# Minibinder swaps against a Bursaphelenchus ubiquitin-like domain-containing protein

The target was a ubiquitin-like domain-containing protein from Bursaphelenchus.

Target sequence: MKLLTPESLWNQQEHLEPTVKVPLYLRLPTDDIIRFSLFENQTIRPIYDVMTHQGLSLLDHKLLLQNPHCELEISRSTANMTLYELNIRPNEVIHVIRC

Starting binder: SREEAIELILDIAFNIYMQSDFRINPGSKDAKERFKILKKSLTKIIEMLNKGGDLDKVVNMLRSLTKEYIKNPDIKRKILELVDKLEKMVKALN

All structures and binding outcomes here were predicted from modelled complexes, not measured.

## A13V/Y17F/Q19I

In binder helix 1, Ala13 touched target Leu9, and Tyr17 touched target Trp10. Gln19 lay against target Thr52 and hydrogen-bonded to the Leu58 backbone. For this mutant, predicted binding was lower than for the starting design.

Phe17 kept its partner, but Val13 only grazed target Leu9, and Ile19 only grazed Thr52. Isoleucine's side chain cannot hydrogen-bond, which may have contributed.

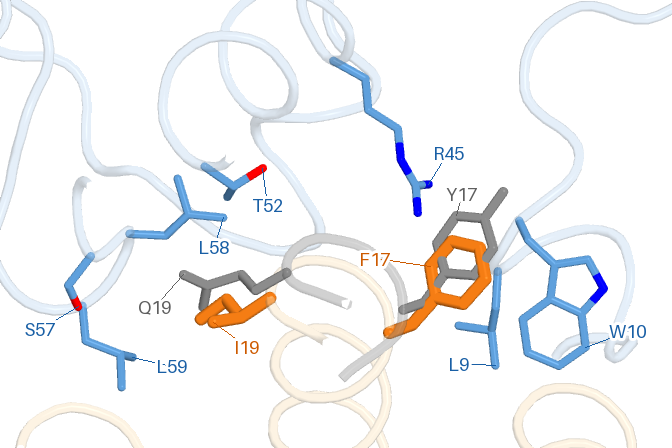
Q19I and Y17F near target Trp10, Thr52 and Leu58, with old side chains gray, new ones orange and target residues blue. Each close-up shows one of several predicted models, with close polar atoms joined by dashes; the text goes by what most predictions agree on, which may be fewer bonds.

## E7D/R23I/L49R

Binder Glu7 (helix 1) and Arg23 (loop) formed salt bridges with target Arg76 and Asp49, respectively, while Leu49 (helix 2) met target Leu4. The prediction flagged an affinity loss.

Asp7 kept its bridge, but Ile23 could not form one, and Arg49 scarcely reached target Leu4. Placing a charge beside that hydrophobic residue was one plausible cost.

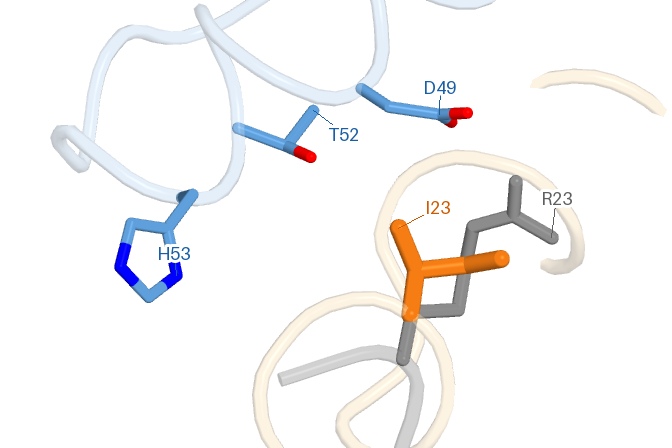
R23I beside target Asp49, Thr52 and His53.

## F14V/Q19Y/N50M

Binder Phe14 (helix 1) rested on target Ser75, Arg76 and Ala79. Gln19 and Asn50 (helix 2) hydrogen-bonded to the target backbone at Leu58 and Leu4. Computationally, this mutant bound far less favorably than the starting design.

Its placement was too uncertain for contacts to explain the result.

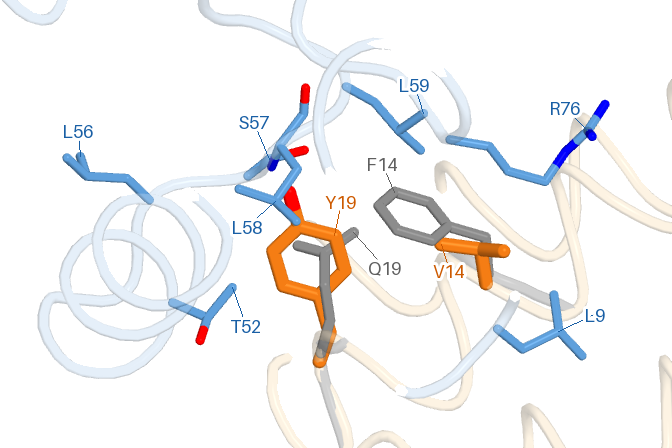
F14V and Q19Y laid onto the earlier design's pose, near target Leu9, Leu58 and Arg76.

## N15L/Q19E/R23A

Binder Asn15 (helix 1) touched target Leu59, Gln19 bonded to target Leu58, and Arg23 paired with target Asp49. Predicted binding held, and the starting design stayed.

Leu15 kept its contact and Glu19 kept the backbone bond. Ala23 lost the salt bridge, suggesting that it was dispensable or that the other swaps compensated.

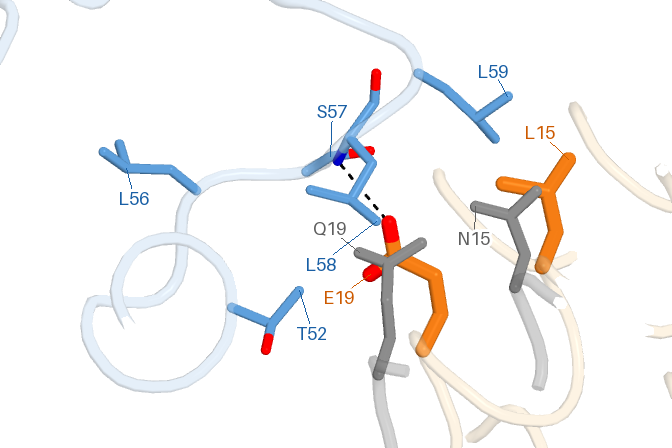
Q19E and N15L beside target Leu58 and Leu59.

## F14W

This swap enlarged binder Phe14, the ring lying against target Ser75, Arg76 and Ala79. For F14W, predicted binding was higher, making it the best design so far.

Trp14 kept those neighbors and added target Leu9, Tyr48 and Leu58. The larger indole probably covered hydrophobic surface beyond phenylalanine's reach.

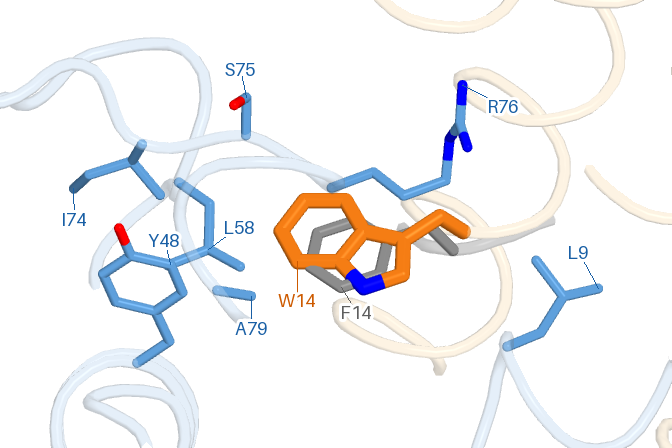
F14W among target Leu9, Tyr48, Leu58 and Arg76.

## M18F/L49K/N50F

Binder Met18 (helix 1) contacted target Arg45, Tyr48 and Leu58. Leu49 touched target Leu4, and Asn50 bonded to its backbone. The prediction flagged a large affinity loss relative to F14W.

Phe18 added target Asp49 and Thr52, but Lys49 and Phe50 made no lasting contact. Releasing the target's N-terminal segment may have outweighed any added packing.

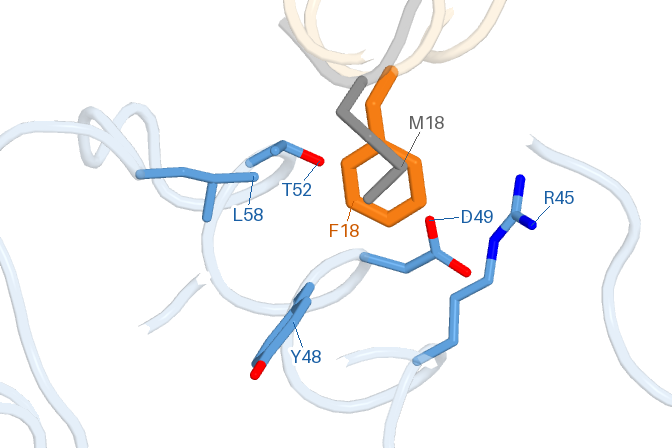
M18F near target Arg45, Tyr48 and Leu58.

## W14Y/M18Y/Q19S

Binder Trp14 reached target Leu9, Tyr48 and the Arg76 region, while Met18 and Gln19 both met target Leu58. Computationally, this mutant bound much less favorably than the best design so far.

Tyr14 retained only target Ser75 and Arg76, and Ser19 lost the backbone bond. A new hydrogen bond from Tyr18 to target Asp49 apparently could not compensate.

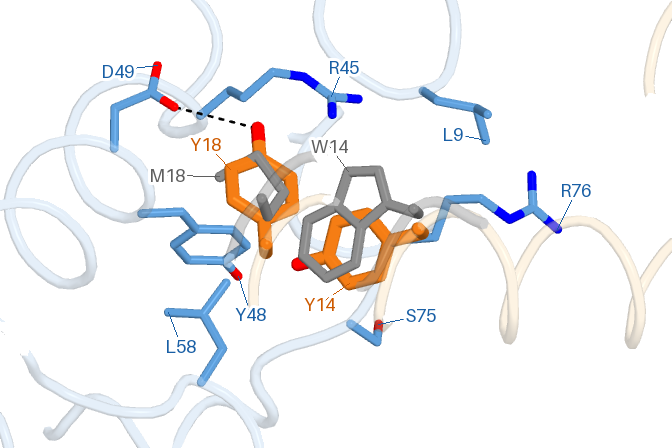
W14Y and M18Y near target Tyr48, Asp49 and Arg76.

## F22I/N25R/I46V

Binder loop residues Phe22 and Asn25 had no stable partners, while Ile46 (helix 2) touched target Leu4, Thr5, Pro6 and Leu9. Predicted binding improved, and these swaps were carried forward with F14W.

Ile22 stayed unengaged, Arg25 brushed target Thr52 and His53, and Val46 lost target Leu9. Binder Ile24 newly met target Thr52, so the loop may have settled better, but the contacts gave no clear explanation.

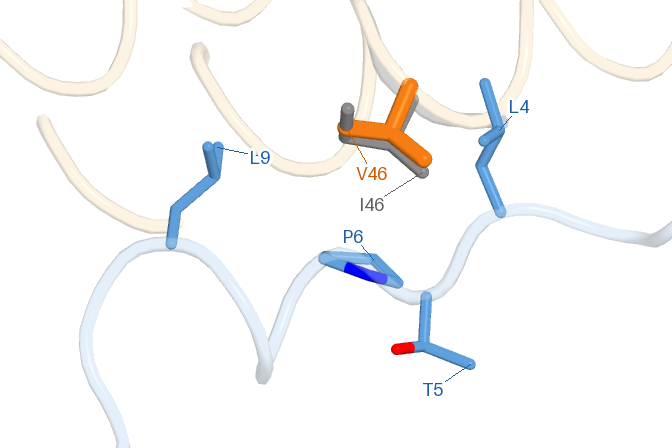
I46V beside target Leu4, Thr5, Pro6 and Leu9.

## Q19Y/I24F/I79V

Binder Gln19 bonded to target Leu58, Ile24 (loop) touched target Thr52, and Ile79 (helix 4) grazed target Leu59. For this mutant, predicted binding was much lower.

Tyr19 kept the backbone bond, Phe24 added target His53, and Val79 changed little. However, binder Trp14, Asn15 and Ile75 lost target Ala79, Leu59 and Ser57, respectively. The new rings may have displaced their neighbors.

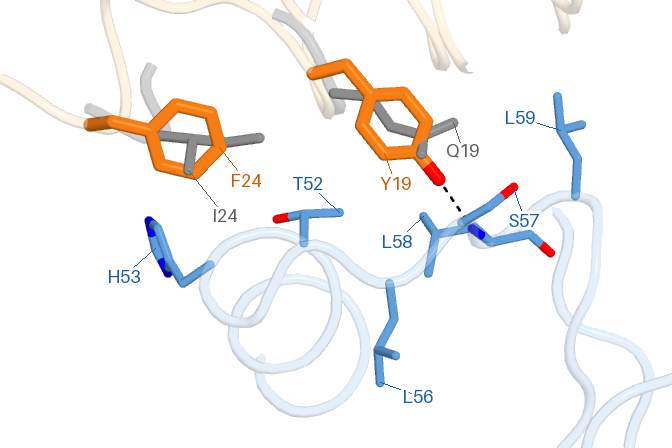
Q19Y and I24F near target Thr52, His53 and Leu58.

## R25Y/K39Y/T43W

Binder Arg25 skimmed target Thr52 and His53. In helix 2, Lys39 touched target Trp10 and Thr43 touched target Pro6. The prediction flagged a loss of affinity.

Tyr25 made no lasting contact, while Tyr39 and Trp43 merely kept the old partners. The added bulk seemed to find no further surface to cover.

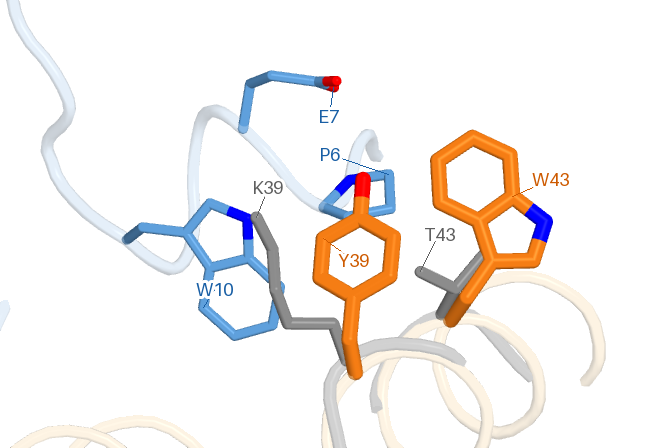
T43W and K39Y beside target Pro6, Glu7 and Trp10.

## N15W/D21Q/I37E

Binder Asn15 touched target Leu59, whereas Asp21 (helix 1) and Ile37 (helix 2) had no stable partners. Computationally, this mutant bound more favorably and became the best design so far.

Trp15 spread across target Leu58, Leu59 and Ile74, Gln21 grazed target Thr52, and Glu37 stayed unengaged. Binder Gln19 gained a hydrogen bond to target Ser57, while Arg23 lost its salt bridge. Hydrophobic burial by Trp15 was a likely benefit, though that swap was never tested alone.

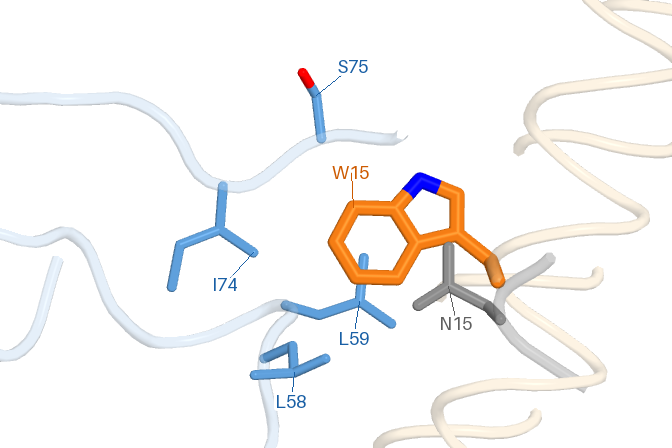
N15W beside target Leu58, Leu59 and Ile74.

## P26S/K40S/T43A

Binder Pro26 (loop) lay against target His53, Lys40 (helix 2) had no regular partner, and Thr43 met target Pro6. Predicted binding worsened.

Ala43 kept its contact, but Ser26 did not, and binder Arg23 lost a backbone hydrogen bond with target Thr52. Proline's rigidity may have helped hold the loop in place.

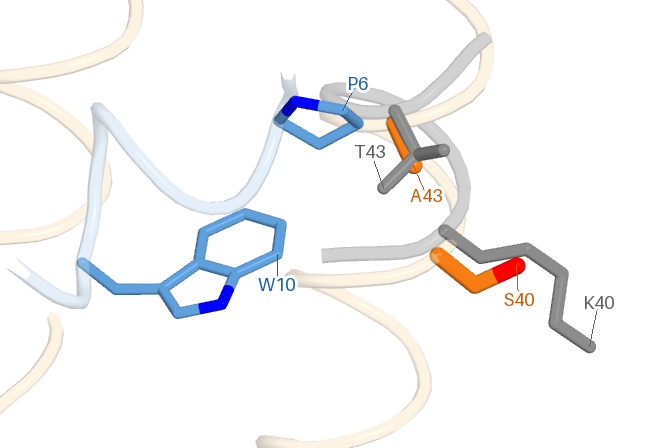
T43A and K40S near target Pro6 and Trp10.

## W14F/W15N/V46I

These swaps restored starting residues. Binder Trp14 reached target Leu9 and Tyr48, Trp15 covered target Leu58, Leu59 and Ile74, and Val46 touched target Leu4 and Pro6. For this mutant, predicted binding was far lower.

Phe14 lost target Leu9 and Tyr48, and Asn15 kept only Leu59. Broader Ile46 contacts and the return of the Arg23 salt bridge apparently could not replace the tryptophans' packing.

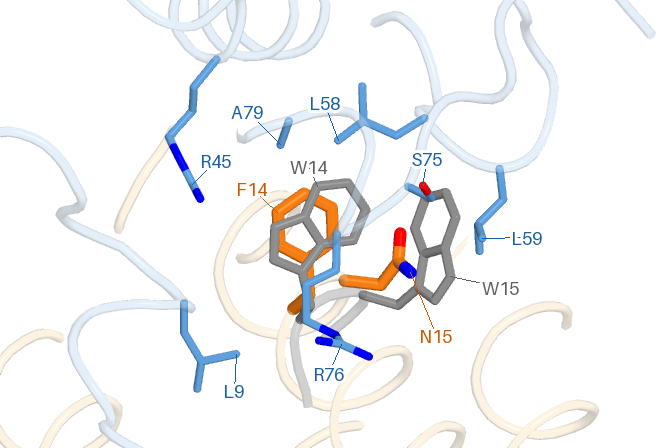
W14F and W15N near target Leu9, Leu58, Leu59 and Arg76.

## E33R/E81K/L82M

Binder Glu33 (helix 2), Glu81 and Leu82 (both helix 4) had no persistent target contacts at this stage. The prediction flagged essentially no change in affinity, and the swaps were not kept.

Arg33 and Lys81 stayed unengaged, and Met82 only brushed target Leu59. The charge reversals probably lay too far from the target to matter.

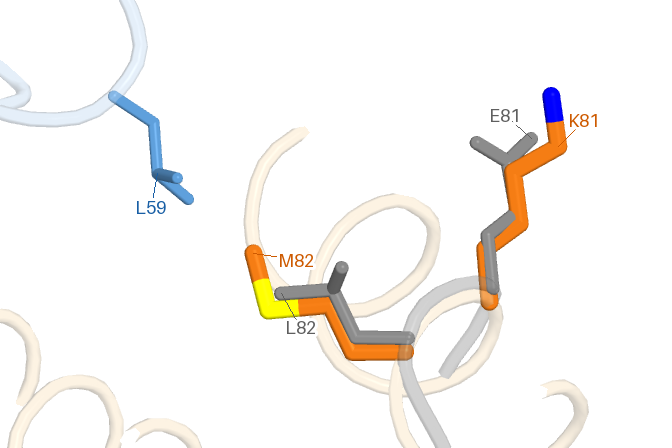
L82M and E81K with target Leu59.

## T43A

Binder Thr43, which rested on target Pro6, was now shortened on its own. Computationally, T43A bound less favorably than the best design so far.

Ala43 still touched the proline, but binder Gln19 lost target Ser57 and Leu59, and Ile22 lost target Gly55. Threonine may have helped set how the whole binder sat. This swap could also have contributed to the P26S/K40S/T43A result.

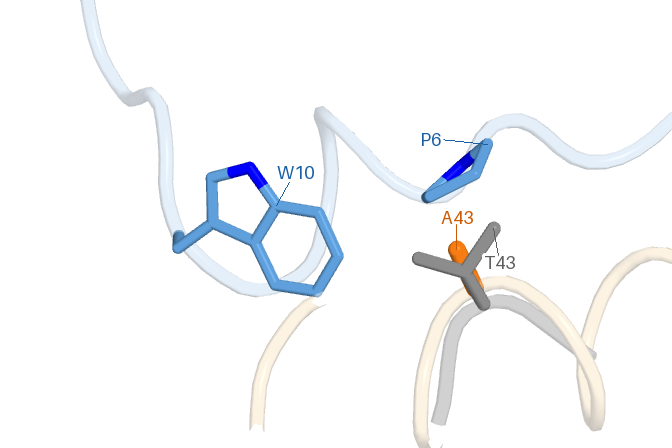
T43A beside target Pro6 and Trp10.

## Y17W/M18I/T43F

Binder Tyr17 touched target Trp10, Met18 met target Arg45, Tyr48 and Leu58, and Thr43 met target Pro6. Predicted binding with these swaps worsened.

Trp17 and Phe43 gained no partners, Ile18 lost target Tyr48, and binder Gln19 lost its bond to target Ser57. Branched isoleucine may have lacked methionine's reach.

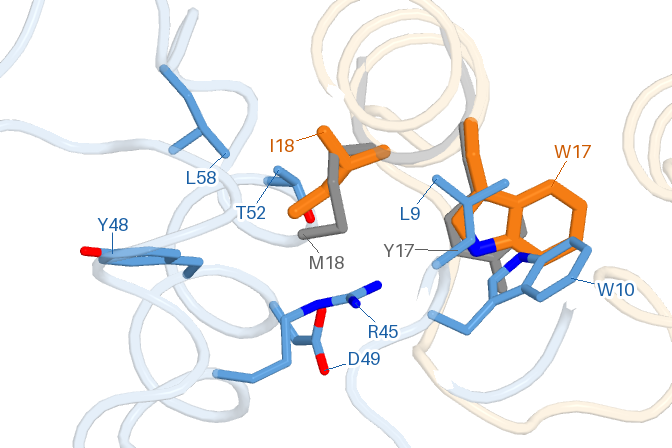
M18I and Y17W near target Trp10, Arg45, Tyr48 and Leu58.

## W14F/R23A/I24S

Binder Trp14 lay between target Leu9, Tyr48 and the Arg76 region. Arg23 hydrogen-bonded to the target backbone at Thr52 and Gln54, and Ile24 grazed target His53. For this mutant, predicted binding was much lower.

Phe14 again lost target Leu9 and Tyr48, Ala23 and Ser24 disengaged, and binder Gln19 lost its hydrogen bonds. A smaller ring and a looser loop probably both contributed.

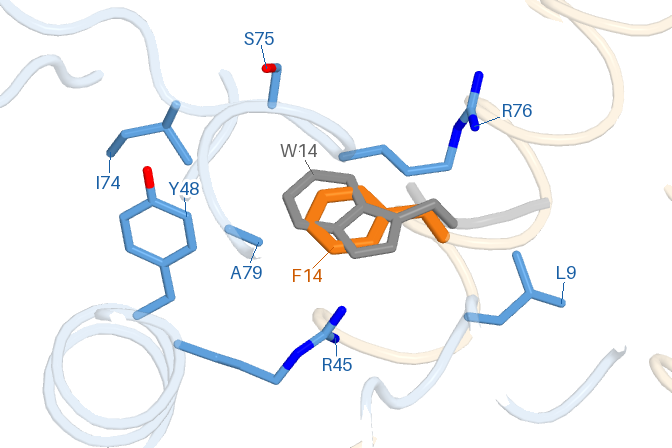
W14F among target Leu9, Tyr48, Arg76 and Ala79.

## Final design

The best design overall carried F14W/N15W/D21Q/F22I/N25R/I37E/I46V and was predicted to bind far better than the start, with a confidently modelled interface.

Final binder: SREEAIELILDIAWWIYMQSQIRIRPGSKDAKERFKELKKSLTKIVEMLNKGGDLDKVVNMLRSLTKEYIKNPDIKRKILELVDKLEKMVKALN

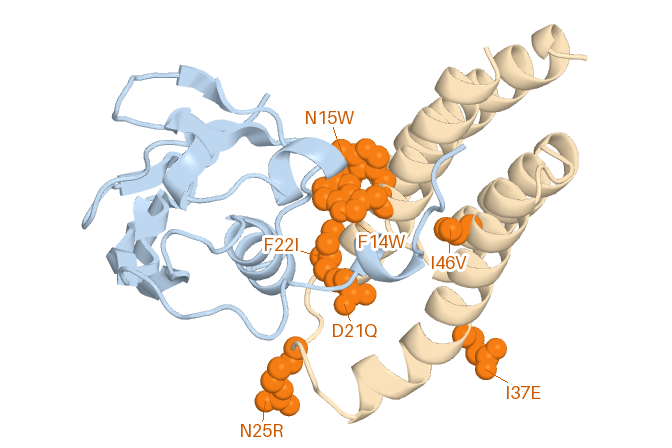
The final complex, with the target pale blue, the binder pale orange and side chains that differ from the start as orange spheres.

## What this target wanted from a binder

The predictions favored large hydrophobic side chains on binder helix 1. The clearest case was Trp14, which reached target Leu9 and Tyr48 where phenylalanine and tyrosine did not. Trp15, over target Leu58, Leu59 and Ile74, and flexible Met18 were supported only by combined swaps.

Around this core, the favored design hydrogen-bonded to the target backbone through Gln19, Arg23 and Asn50. Its Glu7 and Asp11 paired with target Arg76, and Lys78 with target Asp60. Binder Tyr17, Lys39 and Leu42 lay against target Trp10, while the modestly sized Thr43, Val46 and Leu49 covered target Pro6 and Leu4.

The predictions disfavored shrinking binder Trp14 or Thr43. Mutants with a positive charge at position 49, a hydrophobic residue at 50, or an aromatic ring at 19 or 43 also fared worse, although those swaps always came with others.